The surface that this 65-residue minibinder covers on its target, a DUF1819 family protein, is built mostly from helices. Leucine, methionine and tyrosine side chains offer hydrophobic packing, with charged residues and exposed backbone nearby.

Target sequence: MRYARTIRWRIEGLGDEFMTDLLAASERAYVQMLMMSLLIHSPVVADFMRHTLAEARRTYKPALTADAWSEFYDTRVRAYAELGGFSDSTVKKMGNNAIKALVDSGYLSDSRTKKIQPVYLMPEVKDWLVRLGREDLIEVMECTI

Starting binder: MTKKEFKKLVKESLEDFEKNGGKDPSELLYQLIYLFFTGSDEIDFRDVIEIMDEFRKVYRKRKKK

The predicted pose of the binder on its target:
Amino acid sequence: MRYARTIRWRIEGLGDEFMTDLLAASERAYVQMLMMSLLIHSPVVADFMRHTLAEARRTYKPALTADAWSEFYDTRVRAYAELGGFSDSTVKKMGNNAIKALVDSGYLSDSRTKKIQPVYLMPEVKDWLVRLGREDLIEVMECTI
Amino acid sequence: MTKKEFKKLVKESLEDFEKNGGKDPSELLYQLIYLFFTGSDEIDFRDVIEIMDEFRKVYRKRKKK
Repeated sequence: MRYARTIRWRIEGLGDEFMTDLLAASERAYVQMLMMSLLIHSPVVADFMRHTLAEARRTYKPALTADAWSEFYDTRVRAYAELGGFSDSTVKKMGNNAIKALVDSGYLSDSRTKKIQPVYLMPEVKDWLVRLGREDLIEVMECTI
Repeated sequence: MTKKEFKKLVKESLEDFEKNGGKDPSELLYQLIYLFFTGSDEIDFRDVIEIMDEFRKVYRKRKKK
């Protein structure tokens, strides 16, 4: 039922004003607004960025390894038993989707080489994160040295 | 949902958005994000970006007038 899904979305803090801003946003800003939405609704991707991507940048790694997601996930599943219920194929697909999102939002050069690239948040994206009480995601999304 | 079914929903929703003058963009946009977050194998982040850009094109045309 579409009605129930619409109500759920509005309860989670991204309402009509956000959608209007998204439609009007600049080319750079709208992709960042979509990525912001992804991180709010997919905490595992935000955690990957917070722990794995940020560590790679802090230690001056030029790229993520092929095993970056699987190593990250193994660490998290040891800490949180509910993550251990997914099949290996599901975990791999989660990782492929996360990597593609990082490529499409500019954090990685491409899915093969995974060269790490800087991202500078547009002011309107930072403003939305502040409005939503998610200043914690500013540090995640700006993944700066 | 199949890719064919999803494409039909997008086309109908874009036509409805265009007909309504872009006054209420929310229904398809919420459905796109919902489908992406619920793990449809047919939709990835690139698809969301591309579909949203189609709605942004319609919205920008209406704002020029």

Computation alone supplies the structures and judges whether binding rises, falls or holds; nothing is measured. Every mutation is in the binder, and each mutant is compared with its parent, the best design so far.

S26V with F45Y and R56L: a far worse binder, by prediction. In the parent's third helix, F45 lies among target L34, M35, L38 and A101, while R56 forms a salt bridge to target E27 and hydrogen-bonds to nearby backbone. Burying a hydroxyl or removing the arginine could each be costly, but the mutant has no reliable pose to inspect.

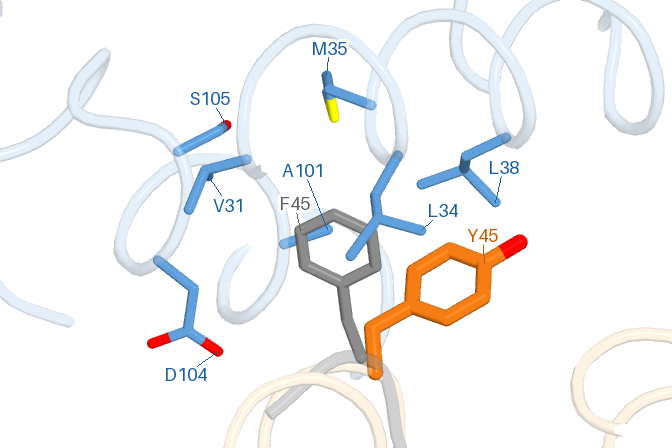
F45Y laid onto the parent's pose near target L34, M35 and L38, with the old side chain gray, the new one orange and target residues blue. In every panel, a dashed line is a polar contact in that particular model; only those that persist from model to model count as bonds in the text.

D24G with D53G, compared with the parent, is predicted to enhance affinity. Binder D24 sits near target D16, and binder D53 near target E27, so removing the carboxylates plausibly relieves repulsion. The pose shifts, G24 makes no lasting contact, and the G53 backbone hydrogen-bonds to target Y30. This mutant becomes the parent.

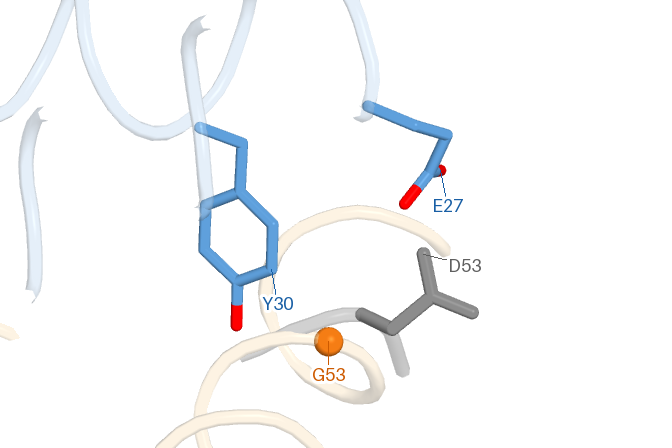
D53G beside target E27 and Y30.

For predicted binding, S26L with I33A and R56K is detrimental. On the second helix, L26 gains packing around target M19, but A33 loses isoleucine's contacts with target I11 and S37. K56 keeps the positive charge yet loses the bridge to target E27, suggesting that arginine's reach and shape matter.

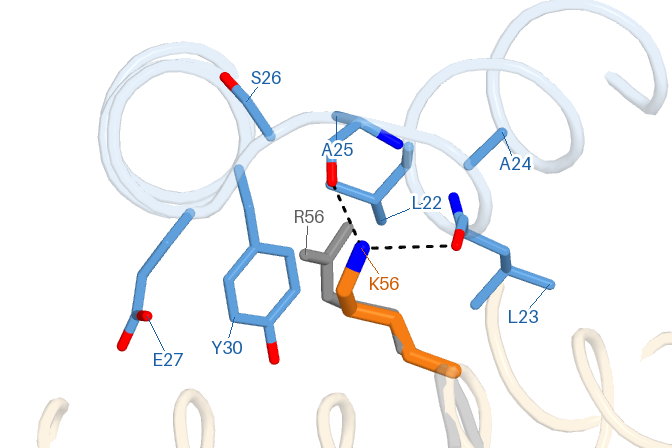
R56K near target L23, A25, E27 and Y30.

Note that I33L with G39K and D41F is expected to weaken the complex. In the binder's loop, F41 trades a salt bridge with target K93 for packing against target M94, and K39 finds no stable partner. The binder shifts, carrying L33 away from target S37 and H41 to M19, and this displacement may outweigh the new contacts.

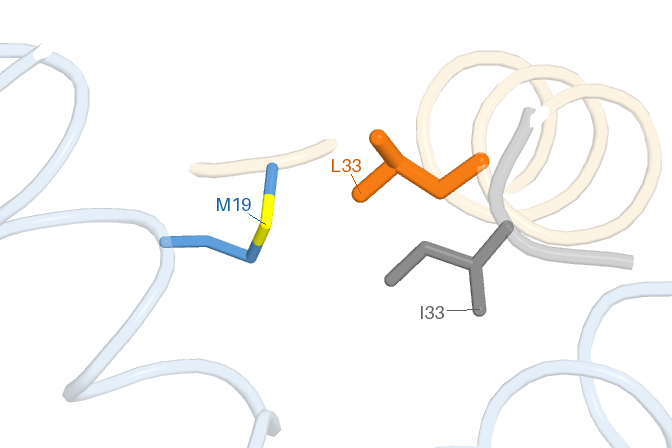
I33L near target M19, with the parent laid onto the new pose.

What S26Y with R56I and Y59F produces in the model is weaker binding. Y26 gains a hydrogen bond to target T20, but the pose shifts and F59 loses target A24. I56 still meets target L23 and Y30, yet cannot supply arginine's polar bonds, a probable source of the loss.

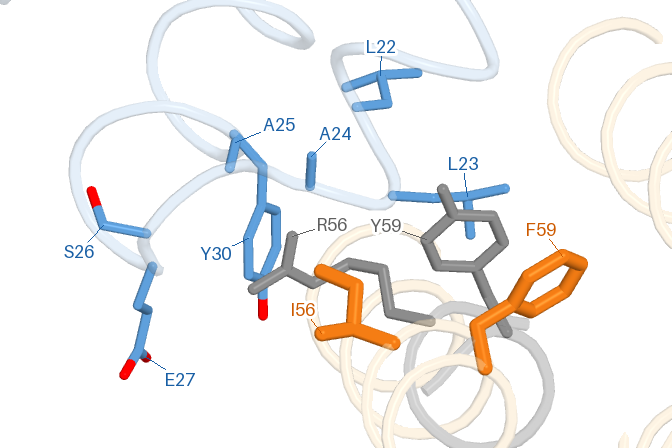
R56I and Y59F near target L23, A24, E27 and Y30.

S26A with I33L likely favors complex formation, according to the model. A26 rests against target M19, which serine only grazes, and L33 exchanges target I11 for L38 while keeping S37 and H41. The same leucine accompanies a loss alongside G39K and D41F, so its value seems to depend on context. Both mutations are carried forward.

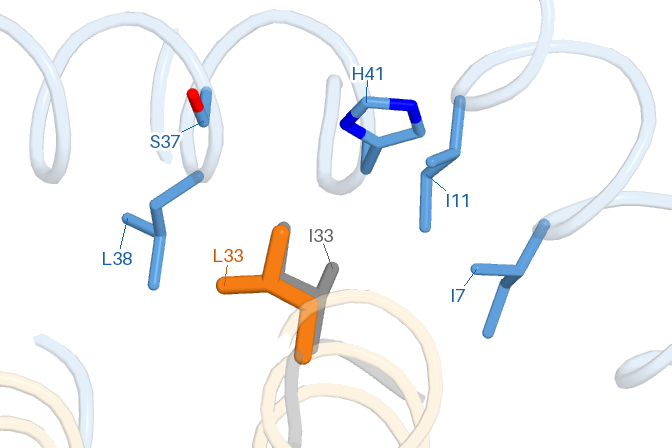
I33L among target I11, S37, L38 and H41.

Y30S with R56V: a much poorer predicted binder. V56 retains only target L23, giving up the backbone hydrogen bonds and the salt bridge. The pose shifts, and binder position 30 moves from target I11 to W9, as might happen if the arginine holds the helices in register.

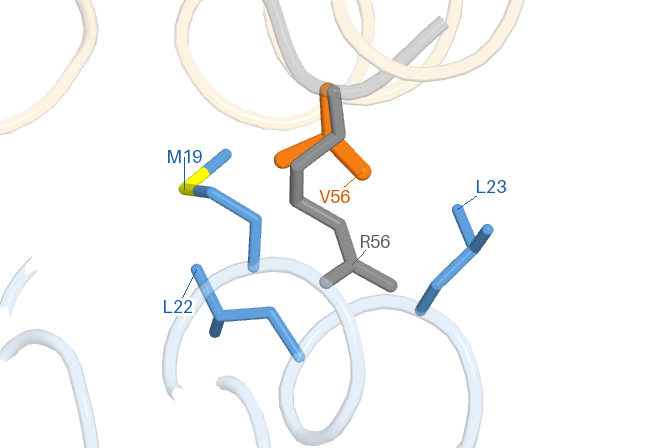
R56V near target M19, L22 and L23, with the parent laid onto the new pose.

T38L with R56W is predicted to reduce affinity sharply relative to the parent. L38, ending the second helix, reaches target M94, while W56 lies against target D16, M19 and L23 in a displaced pose. A large aromatic surface apparently cannot replace arginine's polar network.

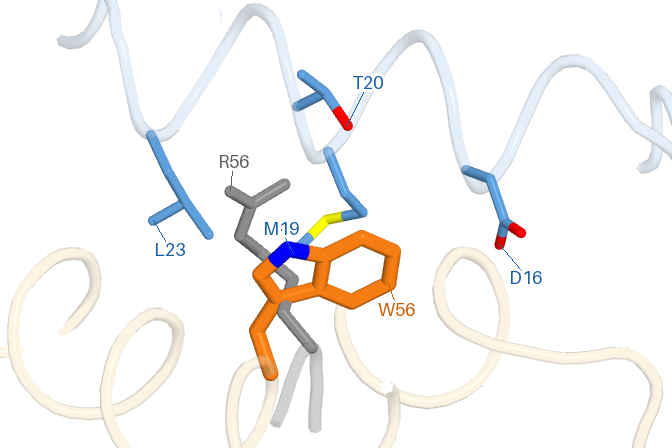
R56W near target D16, M19 and L23, with the parent laid onto the new pose.

For modelled binding, P25L with F36Y and R46K is detrimental. L25 packs more fully against target M19 and L23, Y36 gains hydrogen bonds to target N97 but loses A101, and K46 gives up a salt bridge to target D104. A hydroxyl may be unwelcome at binder position 36, although the effects cannot be separated.

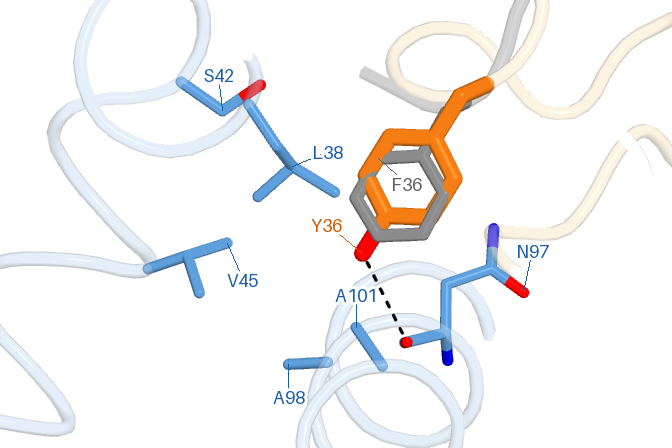
F36Y among target L38, N97 and A101.

Note that Y30A with D41V and R46K is expected to strengthen the complex. The small A30 still touches target I11 and may let the second helix settle closer, since binder L29 gains target L34 and binder L33 regains target I11. Salt bridges to target K93 and D104 disappear, but so does the close approach of binder R46 to the like-charged target K100. All three mutations pass into the parent.

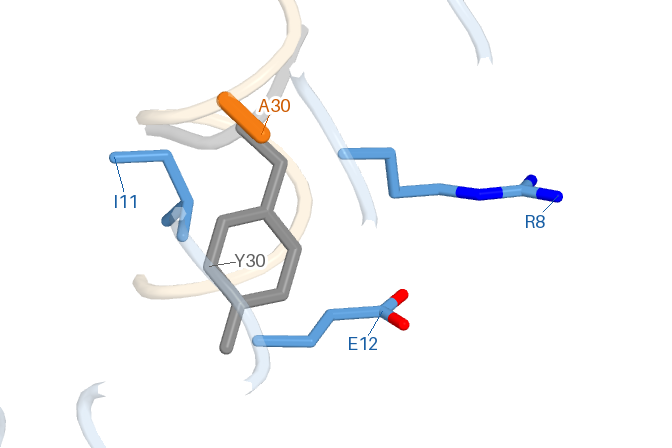
Y30A beside target R8, I11 and E12.

What F17Y with Y59M produces is far weaker predicted binding. On the first helix, Y17 loses a glancing contact with target L23; on the third, M59 keeps target L23 but loses A24. A flat ring may cover this patch better than a flexible chain, though such modest changes hardly explain so large a drop.

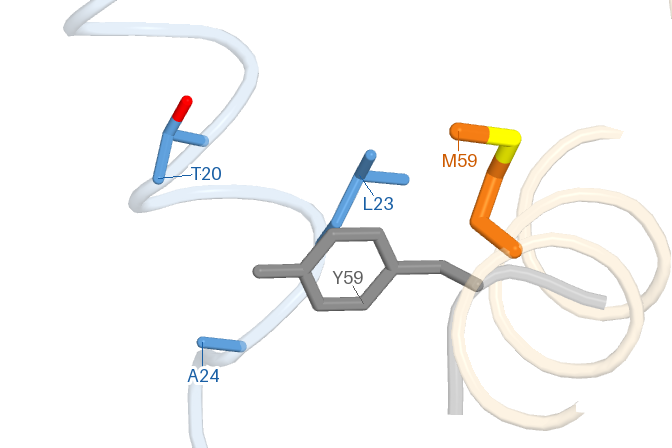
Y59M near target T20, L23 and A24.

P25L with Y59F likely leaves complex formation about the same in the model. L25 adds target M19, and F59 covers target L23 and A24 while adding T20. Losses elsewhere, including binder L33's packing against target I11 and H41, may offset these gains. The parent is retained.

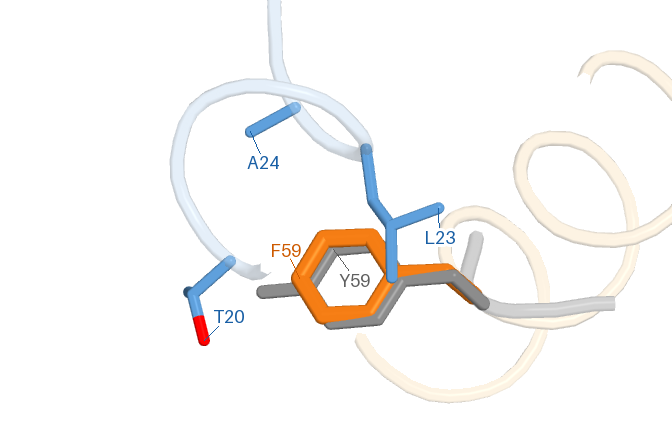
Y59F near target T20, L23 and A24.

L29Y with D44S: a worse binder, as computed. On the second helix, Y29 extends leucine's contacts to target I11, F18 and L22 and hydrogen-bonds to target S37. In the loop, S44 loses the salt bridge to target K100. Either that loss or crowding by the larger ring could outweigh the extra packing.

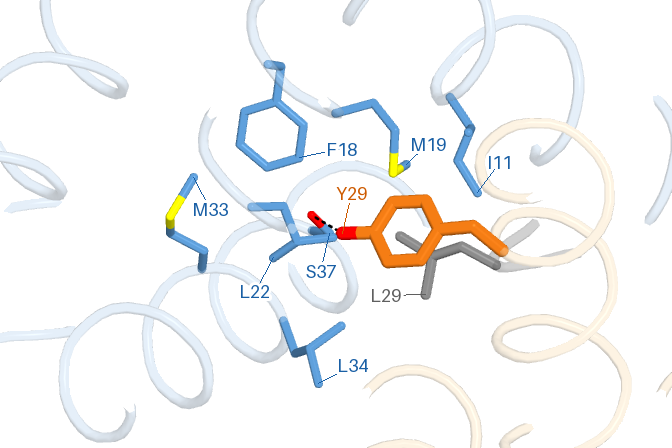
L29Y among target I11, F18, M19, L22, L34 and S37.

K19R with K57E and Y59F, compared with the parent, is predicted to roughly preserve affinity. Binder positions 19 and 57 have no persistent target partner before or after, and F59 again covers target T20, L23 and A24. The tyrosine hydroxyl thus appears dispensable, and the parent stays.

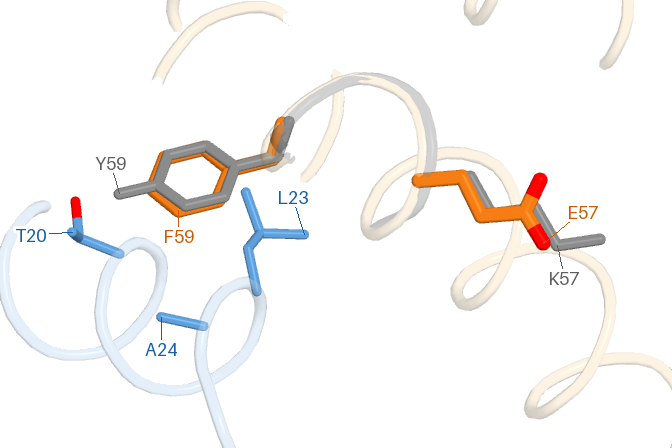
Y59F and K57E with target T20, L23 and A24.

For predicted binding, L33T with F45Y is detrimental. The shorter, polar T33 keeps target L38 but loses I11, S37 and H41. Y45 hydrogen-bonds to the backbone of target L34 and M35 in place of packing against them and L38. Both mutations give up packing, probably a poor exchange on this hydrophobic surface.

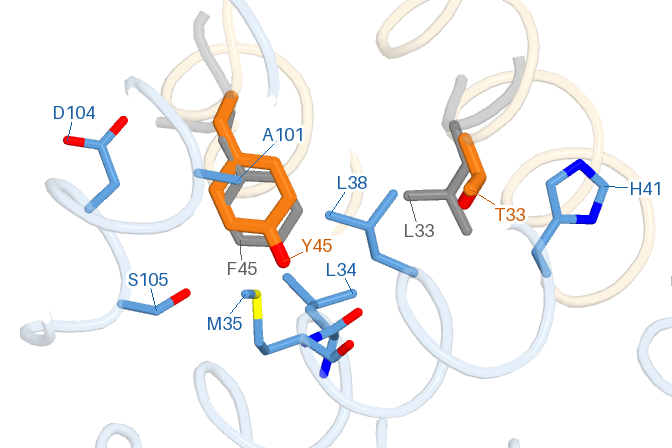
F45Y and L33T near target L34, M35, L38 and H41.

Note that F37H with F45A is expected to weaken the complex greatly. On the second helix, H37 loses target V44 and V45, while A45 no longer reaches target L34, M35 or L38. Stripping nonpolar cover from both sites is the likely cause, though the share of each is unknown.

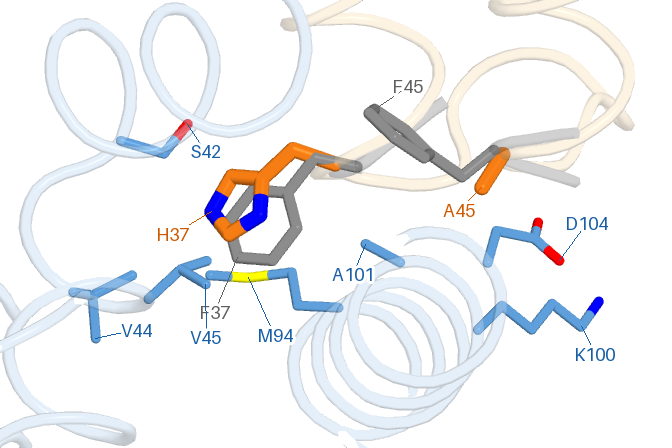
F37H and F45A near target V44, V45, M94, A101 and D104.

The best design overall carries D24G, S26A, Y30A, I33L, D41V, R46K and D53G. It is predicted to bind far better than the starting binder, through a confidently modelled interface.

Final binder: MTKKEFKKLVKESLEDFEKNGGKGPAELLAQLLYLFFTGSVEIDFKDVIEIMGEFRKVYRKRKKK

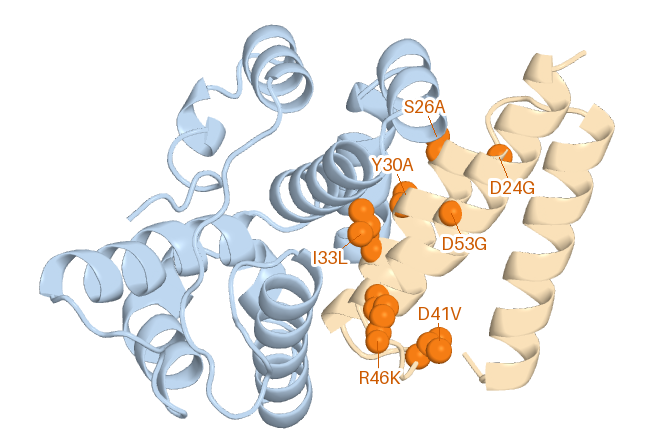
The final complex, with the target pale blue, the binder pale orange and side chains that differ from the start as orange spheres.

The predictions favor a hydrophobic binder face held in place by an arginine, although grouped mutations leave each position's role an inference. Binder R56 engages target E27 and the backbone of L22, L23 and A25, and every mutant replacing it fares worse, even with lysine. Phenylalanine suits binder positions 36, 37 and 45, and leucine suits 29 and 33, together covering the target surface around L34, L38 and V45. Binder position 59 appears to want an aromatic ring, tyrosine or phenylalanine, over target L23 and A24.

Around these contacts, the predictions favor alanine at binder positions 26 and 30 and keeping binder D44 opposite target K100. They disfavor acidic side chains facing target D16 and E27 from binder positions 24 and 53, as well as smaller or more polar replacements in the hydrophobic center, even those that add hydrogen bonds.